# A helical minibinder against the tryptophan patch of RecX

A tryptophan in a loop, beside a helical stretch of leucines and valines, marked the binding site on the regulatory protein RecX from Xanthomonas oryzae pv. oryzae. The binder was a three-helix protein of 69 residues. All structures and binding outcomes were computed, and none had experimental support.

Target sequence: MNEQEPAPKRGRRFKEQTPVQRALGLLVRREHSRKELNRKLLARGIEPDAAQAAVDRLTGEGWQDDARFAAAVVRNRAGSGYGPLHIRAELGTHGLDSEAISAAMATFQGDWTENARDLIHRRFGEQGPIDLPQRRKAADWLARRGFDGNSIRAATRFDLED

Starting binder sequence: SRAEAMTELVENLTAHFLYEGGIPEKDLQNLLAMAKRLKAEAKTEEERETAEKLMKIIRGLIAMARAMQ

This is the structural model for those sequences.
Amino acid sequence: MNEQEPAPKRGRRFKEQTPVQRALGLLVRREHSRKELNRKLLARGIEPDAAQAAVDRLTGEGWQDDARFAAAVVRNRAGSGYGPLHIRAELGTHGLDSEAISAAMATFQGDWTENARDLIHRRFGEQGPIDLPQRRKAADWLARRGFDGNSIRAATRFDLED
Amino acid sequence: SRAEAMTELVENLTAHFLYEGGIPEKDLQNLLAMAKRLKAEAKTEEERETAEKLMKIIRGLIAMARAMQ
Repeated sequence: MNEQEPAPKRGRRFKEQTPVQRALGLLVRREHSRKELNRKLLARGIEPDAAQAAVDRLTGEGWQDDARFAAAVVRNRAGSGYGPLHIRAELGTHGLDSEAISAAMATFQGDWTENARDLIHRRFGEQGPIDLPQRRKAADWLARRGFDGNSIRAATRFDLED
Repeated sequence: SRAEAMTELVENLTAHFLYEGGIPEKDLQNLLAMAKRLKAEAKTEEERETAEKLMKIIRGLIAMARAMQ
């Protein structure tokens, strides 16, 4: 006896998507953390138990993966001019623990100091900040973007290396 | 079972493609990459064959999307 009878909905243009289909569609656009995926389903009016069940299924099927999400964040934020302190903090807001965050940070294969230098060149030109007030301004800006002290000193103090 | 959610999504997208005038090619390319990962990680022959079928369907959707530009 077949019991699979999806119910059509009046007034809808197309067949209604299940919570799993909605969540997988979000994952098609980019990686999502479990927390973020659940939040987006709730925001669309999906019942909490149904949202959690959909996320659990997609995690179990391997379509959702916090480690893959975290690695994608590291790549995207590093490419957008953010430093490791910012990225670690962002990953923490997704509920990843320190081990998961450290594993994601380890996927970065570049040089944080070179990223900081590239950012300074884009903002201050190839000559970089030319006087002490500009160097302090550049250092403050890099700090707000989450670069560490070693990278900031290297990127903003070419002539005064200590 | 692991392929089931993706098979349902691809079938639903195929049905909607002709009505809505297509899906952004970037989303279809991402979907193709997901099907390729399913094939590479397949644990059964059934999963591998399903992944190959999905890749063929998705490539067809991409070709249609390009033709509509």

Each step was compared with the parent sequence, the best design up to that point. Changes always refer to the binder.

## Helix 3 and the edges of the site

Step 1 introduced K56R in helix 3, where the lysine had no stable contact with RecX. The predicted effect was negative. The arginine made none either, and although binder Asn30 gained a hydrogen bond to the backbone of target Arg29, the contacts did not explain the decline.

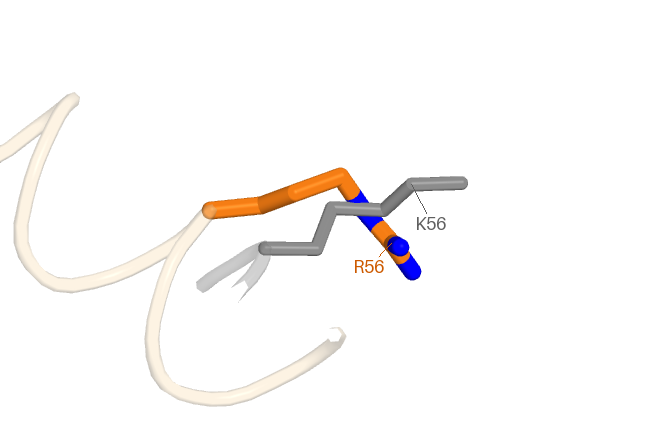
K56R, with no target residue near enough to draw; close-ups show old side chains in gray, new ones in orange and target residues in blue. Throughout, dashed lines are the polar contacts of just the one model drawn; the text counts only contacts that most of the models share.

Step 2 combined E20D, R37K and L38I. Glu20 in helix 1 had rested against target Phe14, while in helix 2 Arg37 lay against the like-charged target Arg68 and Leu38 against target Trp63. Computed binding went down sharply, and no reliable pose emerged. These conservative changes all altered reach or branching, which may have spoiled the fit, but their effects could not be separated.

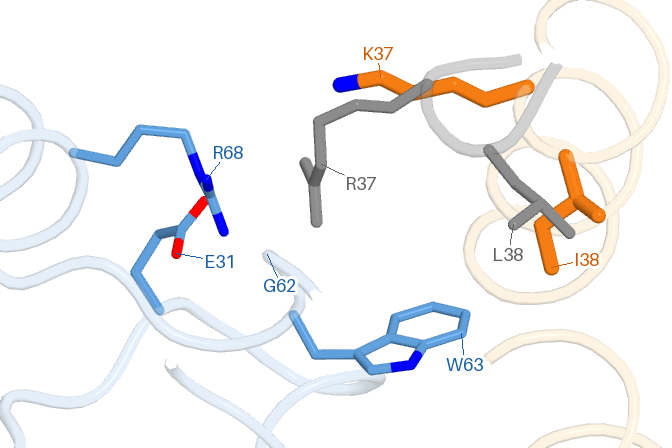
R37K and L38I, with target Glu31, Gly62, Trp63 and Arg68.

Step 3 replaced the glutamate beside target Phe14 through E20L alone. This was expected to reduce affinity. Leucine still met the ring, and the Asn30 bond of step 1 reappeared. A polar side chain may have better suited this edge, near target Arg13.

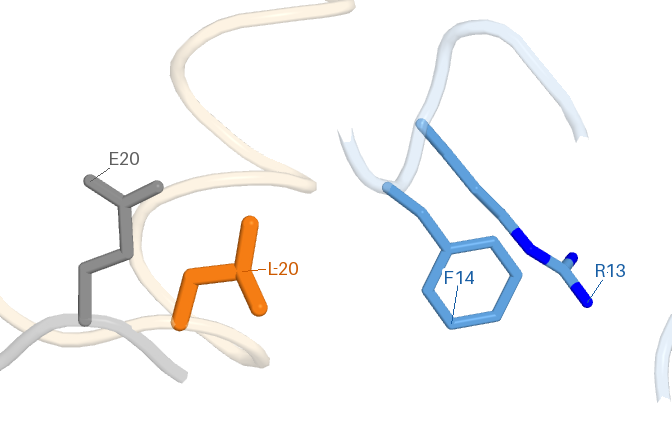
E20L, with target Arg13 and Phe14.

## The start of helix 1

In step 4, M6Y replaced a methionine lying against target Trp63. The change was predicted to be strongly deleterious and left no dependable pose. A rigid ring probably could not fit where the flexible methionine had.

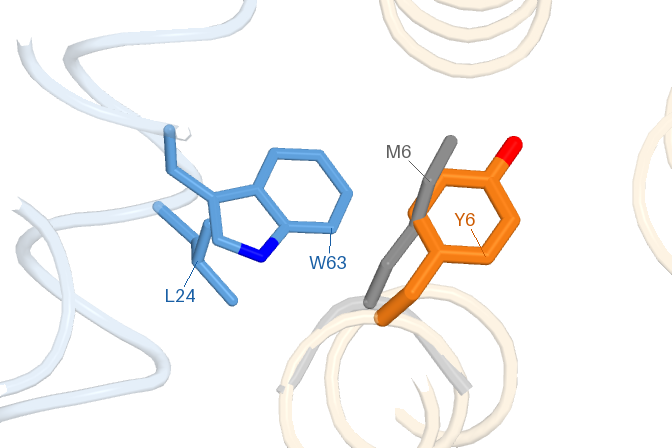
M6Y, with target Leu24 and Trp63.

Step 5 brought together A5R, M6R and A63K. Ala5 had grazed target Val20, Leu24, Arg57 and Glu61, Met6 had contacted Trp63, and binder Ala63 in helix 3 had no lasting contact. The predicted effect was strongly negative, with no credible pose. A charge at the hydrophobic position 6 was a plausible cause, though it was not tested alone.

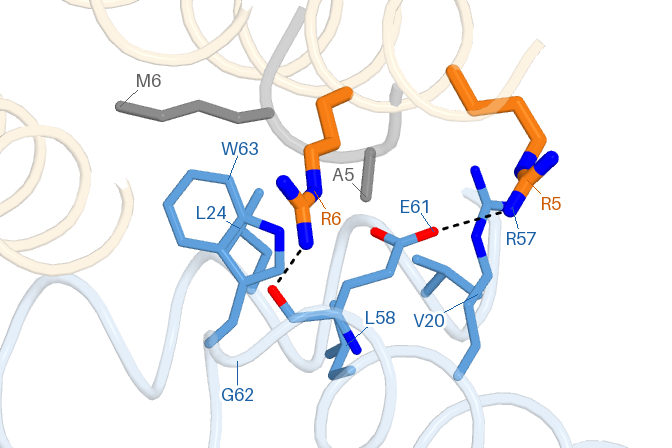
A5R and M6R, with target residues including Leu24, Arg57, Glu61 and Trp63.

E4K, in step 6, reversed the charge of a residue that only brushed target Arg57. Computed binding went down. The lysine stayed in marginal contact and the pose shifted, perhaps because two positive charges now faced each other.

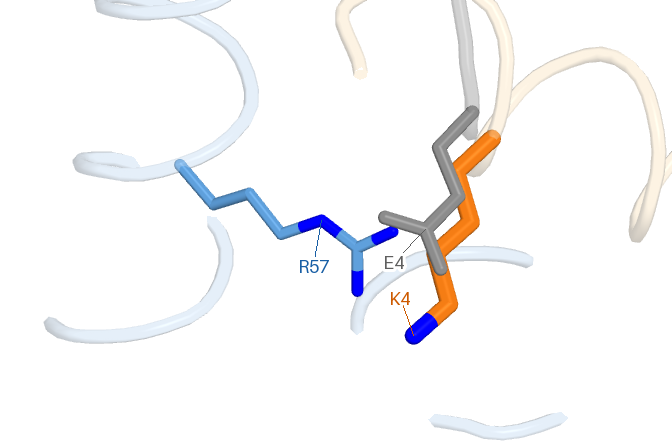
E4K, with target Arg57.

Step 7 joined A5R, T7I and H16Y. Ala5 had only the light contacts already described, Thr7 had no persistent ones, and His16 lay against target Phe14. The set was predicted to boost binding and became the parent sequence. Arg5 formed a backbone hydrogen bond with target Arg57 despite their like charges, Tyr16 met target Gln17, and Ile7 stayed clear. Binder Arg2 also gained a hydrogen bond to the backbone of target Gly60, and binder Glu41 a salt bridge to target Arg68. These polar links may have helped, but no single change could be credited.

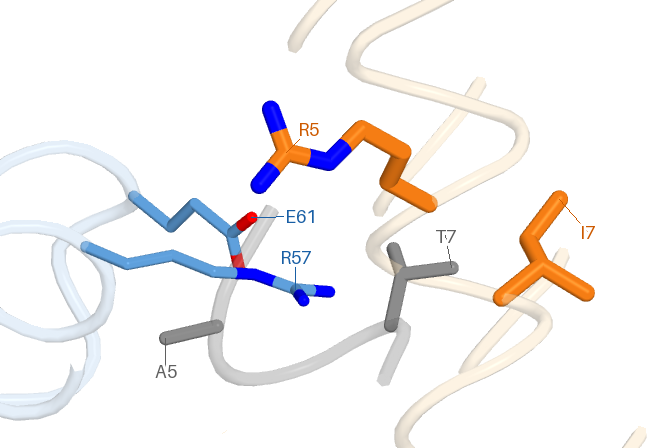
A5R and T7I, with target Arg57 and Glu61.

## Helix 3 and the central binding face

Step 8 made L61Y in helix 3, at a leucine without regular target contact. It was expected to enhance affinity and was carried forward. The tyrosine also stayed off the target, so the contacts offered no explanation.

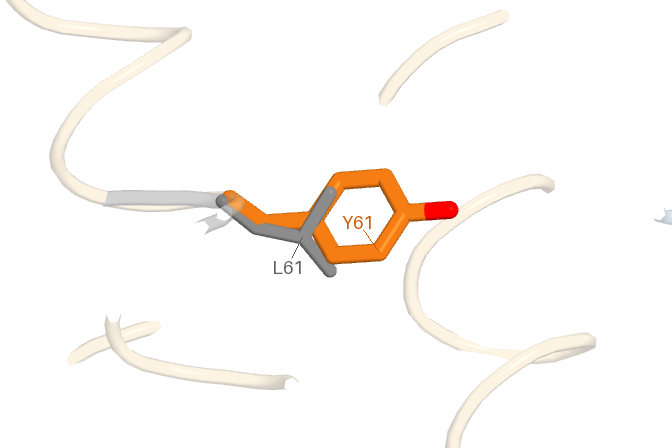
L61Y, with no target residue near enough to draw.

Step 9 comprised L13E, N30R and E41K. Leu13 in helix 1 had covered target Gln21, Leu24 and Gly25. In helix 2, Asn30 had leaned on target Val28 and hydrogen-bonded to its backbone, while Glu41 by then only skimmed target Arg68. Computed binding fell steeply, and the binder could not be placed reliably. Burying a carboxylate, losing the hydrogen bond or adding positive charge near target arginines could each have contributed.

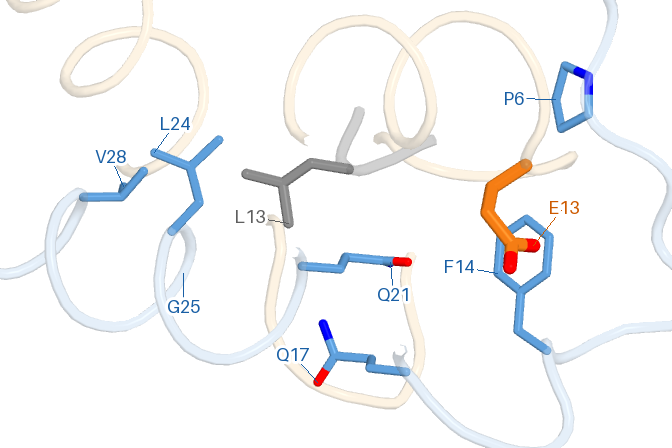
L13E, with target residues including Gln21, Leu24, Gly25 and Val28.

In step 10, Y16V shortened a helix 1 side chain that in this parent touched target Phe14 and Gln17. The change was predicted to diminish binding. Valine kept only the Gln17 contact, suggesting that it lacked the reach of histidine or tyrosine.

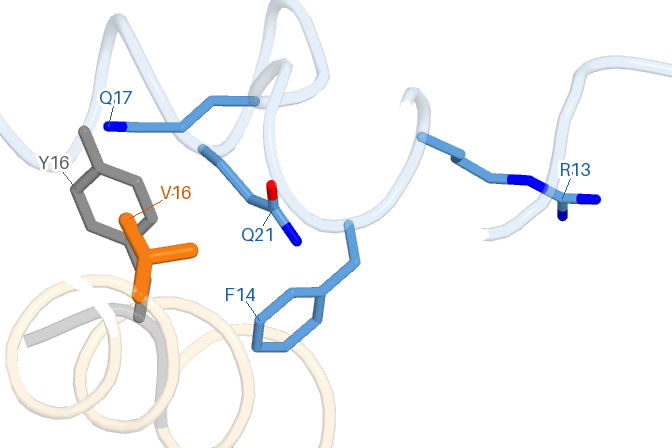
Y16V, with target Arg13, Phe14, Gln17 and Gln21.

Step 11 grouped L9K, E11R and N30F. Leu9 in helix 1 had nestled against target Val20, Gln21 and Leu24, Glu11 had no consistent contact, and Asn30 bonded to the Val28 backbone. The combination was predicted to be highly deleterious, and its pose was uncertain. Lysine probably suited the nonpolar patch poorly, and phenylalanine could not supply the side-chain hydrogen bond, but neither was isolated.

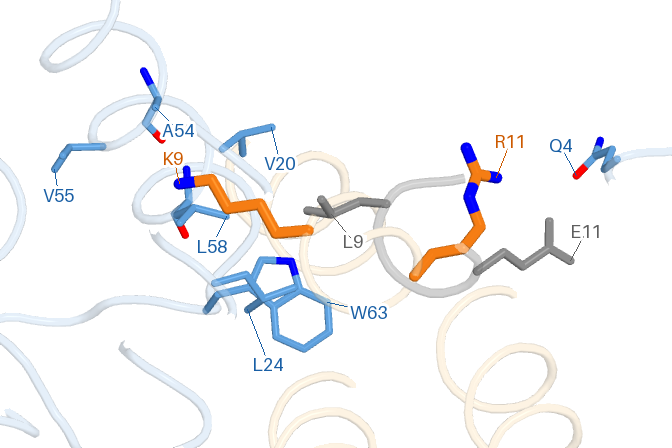
L9K and E11R, with target residues including Val20, Leu24, Leu58 and Trp63.

Step 12 applied M6I, L13W and N30L to residues that contacted, respectively, target Glu61 and Trp63, the Gln21–Leu24–Gly25 patch, and Val28. This was expected to reduce affinity greatly, and no trustworthy pose remained. All three replacements were hydrophobic, so poor shape or the loss of the Asn30 bond seemed likely causes.

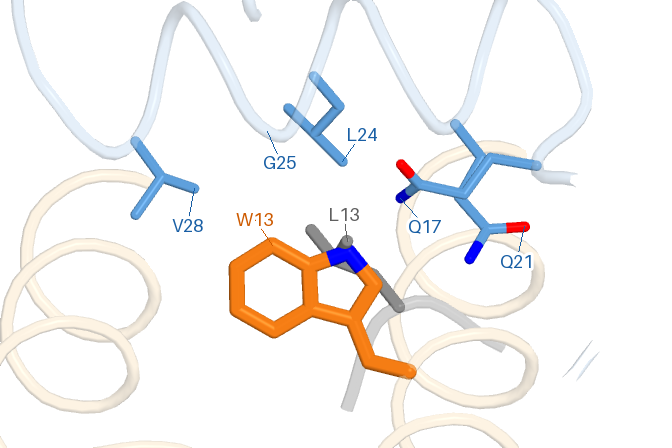
L13W, with target Gln17, Gln21, Leu24, Gly25 and Val28.

## The loop and the flanking helices

Step 13 placed G21S in the loop after helix 1, where glycine had no sustained target contact. The predicted effect was positive, and the variant became the parent sequence. Ser21 only grazed target Arg29, but binder Ile23 now packed against that arginine. Serine may have steadied the loop in a useful conformation.

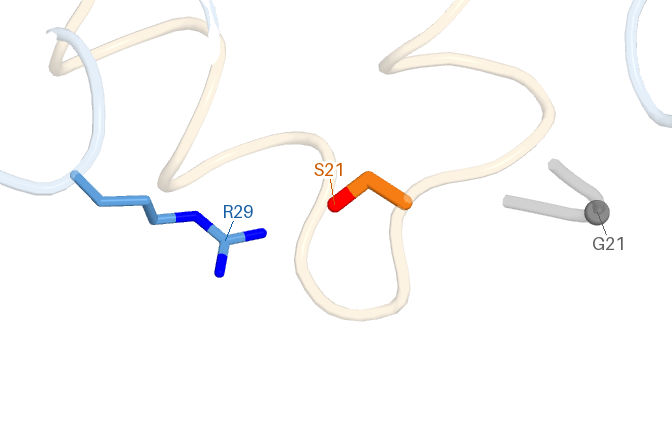
G21S, with target Arg29.

Step 14 combined R5S, F17I and E20K in helix 1. Arg5 had its backbone hydrogen bond with target Arg57, Phe17 rested on target Val28, and Glu20 by then scarcely reached target Phe14. The set was predicted to be roughly neutral and was not adopted. Ser5 kept the bond without the like-charge pairing, Ile17 lost its contact, and Lys20 lay against Phe14. Gains and losses may have cancelled.

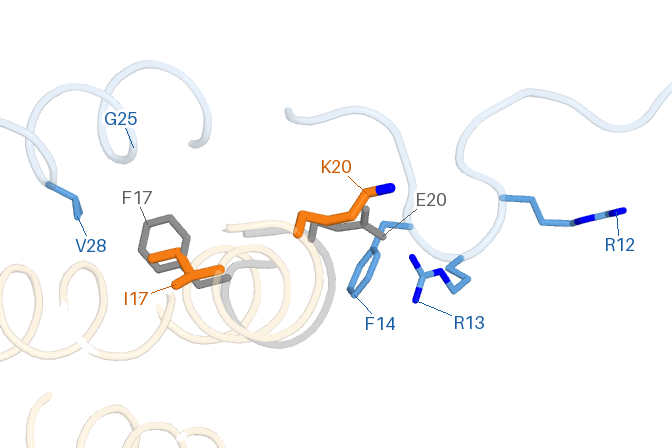
F17I and E20K, with target residues including Arg13, Phe14 and Val28.

In step 15, R5L alone replaced the residue bonded to target Arg57. It was predicted to diminish binding substantially. Leu5 packed against target Val20 without that bond, binder Leu13 lost target Gln21 and Gly25, and binder Ile23 lost target Arg29. Since alanine, arginine and serine had all been accommodated here, the branched leucine may have nudged helix 1 out of position.

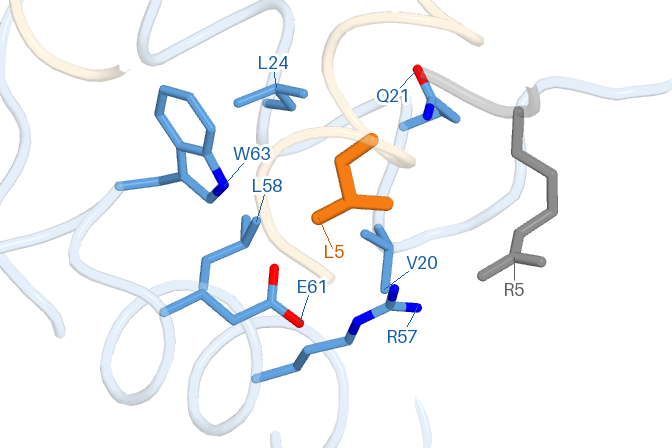
R5L, with target residues including Val20, Leu24, Arg57 and Glu61.

Step 16 introduced A35L in helix 2, where alanine lightly touched target Trp63. Computed binding went down. Leucine made no closer contact. Binder Arg2 gained packing and a backbone hydrogen bond at target Glu61, but binder Arg5 traded its bond with Arg57 for packing, Met6 lost Glu61, and Leu9 lost Gln21. The added bulk may have altered how helix 1 sat.

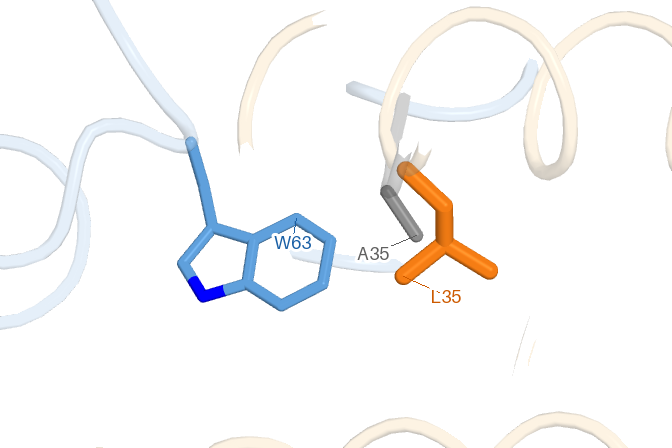
A35L, with target Trp63.

## The complete interface

The best design was that of step 13, carrying A5R, T7I, H16Y, G21S and L61Y. Its interface was confidently modelled, and its predicted binding far exceeded that of the starting design.

Final binder sequence: SRAERMIELVENLTAYFLYESGIPEKDLQNLLAMAKRLKAEAKTEEERETAEKLMKIIRGYIAMARAMQ

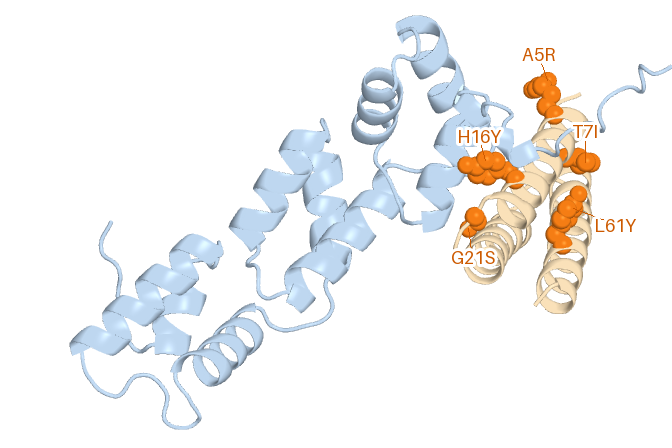
The final complex, with the target in pale blue, the binder in pale orange and side chains differing from the start as orange spheres.

The predictions favored closely fitted hydrophobic side chains at the center. Binder Met6, Val10, Leu31, Met34, Leu38 and Leu54 surrounded target Trp63, Leu9 and Leu13 covered target Leu24, and Phe17, Leu31 and Met34 met target Val28. Around them, binder Asp27 and Arg37 formed salt bridges with target Arg29 and Glu31, and Asn30 bonded to the Val28 backbone. The predictions also favored arginine or serine at binder position 5, tyrosine over valine at 16 and serine at 21, with Ile23 against target Arg29.

They disfavored tyrosine at 6, lysine at 4, leucine at 5, 20 or 35 and, for no evident reason, arginine at 56. Charges at 6, 9 or 13 and replacements of Asn30 also appeared best avoided, although these were tested only alongside other changes.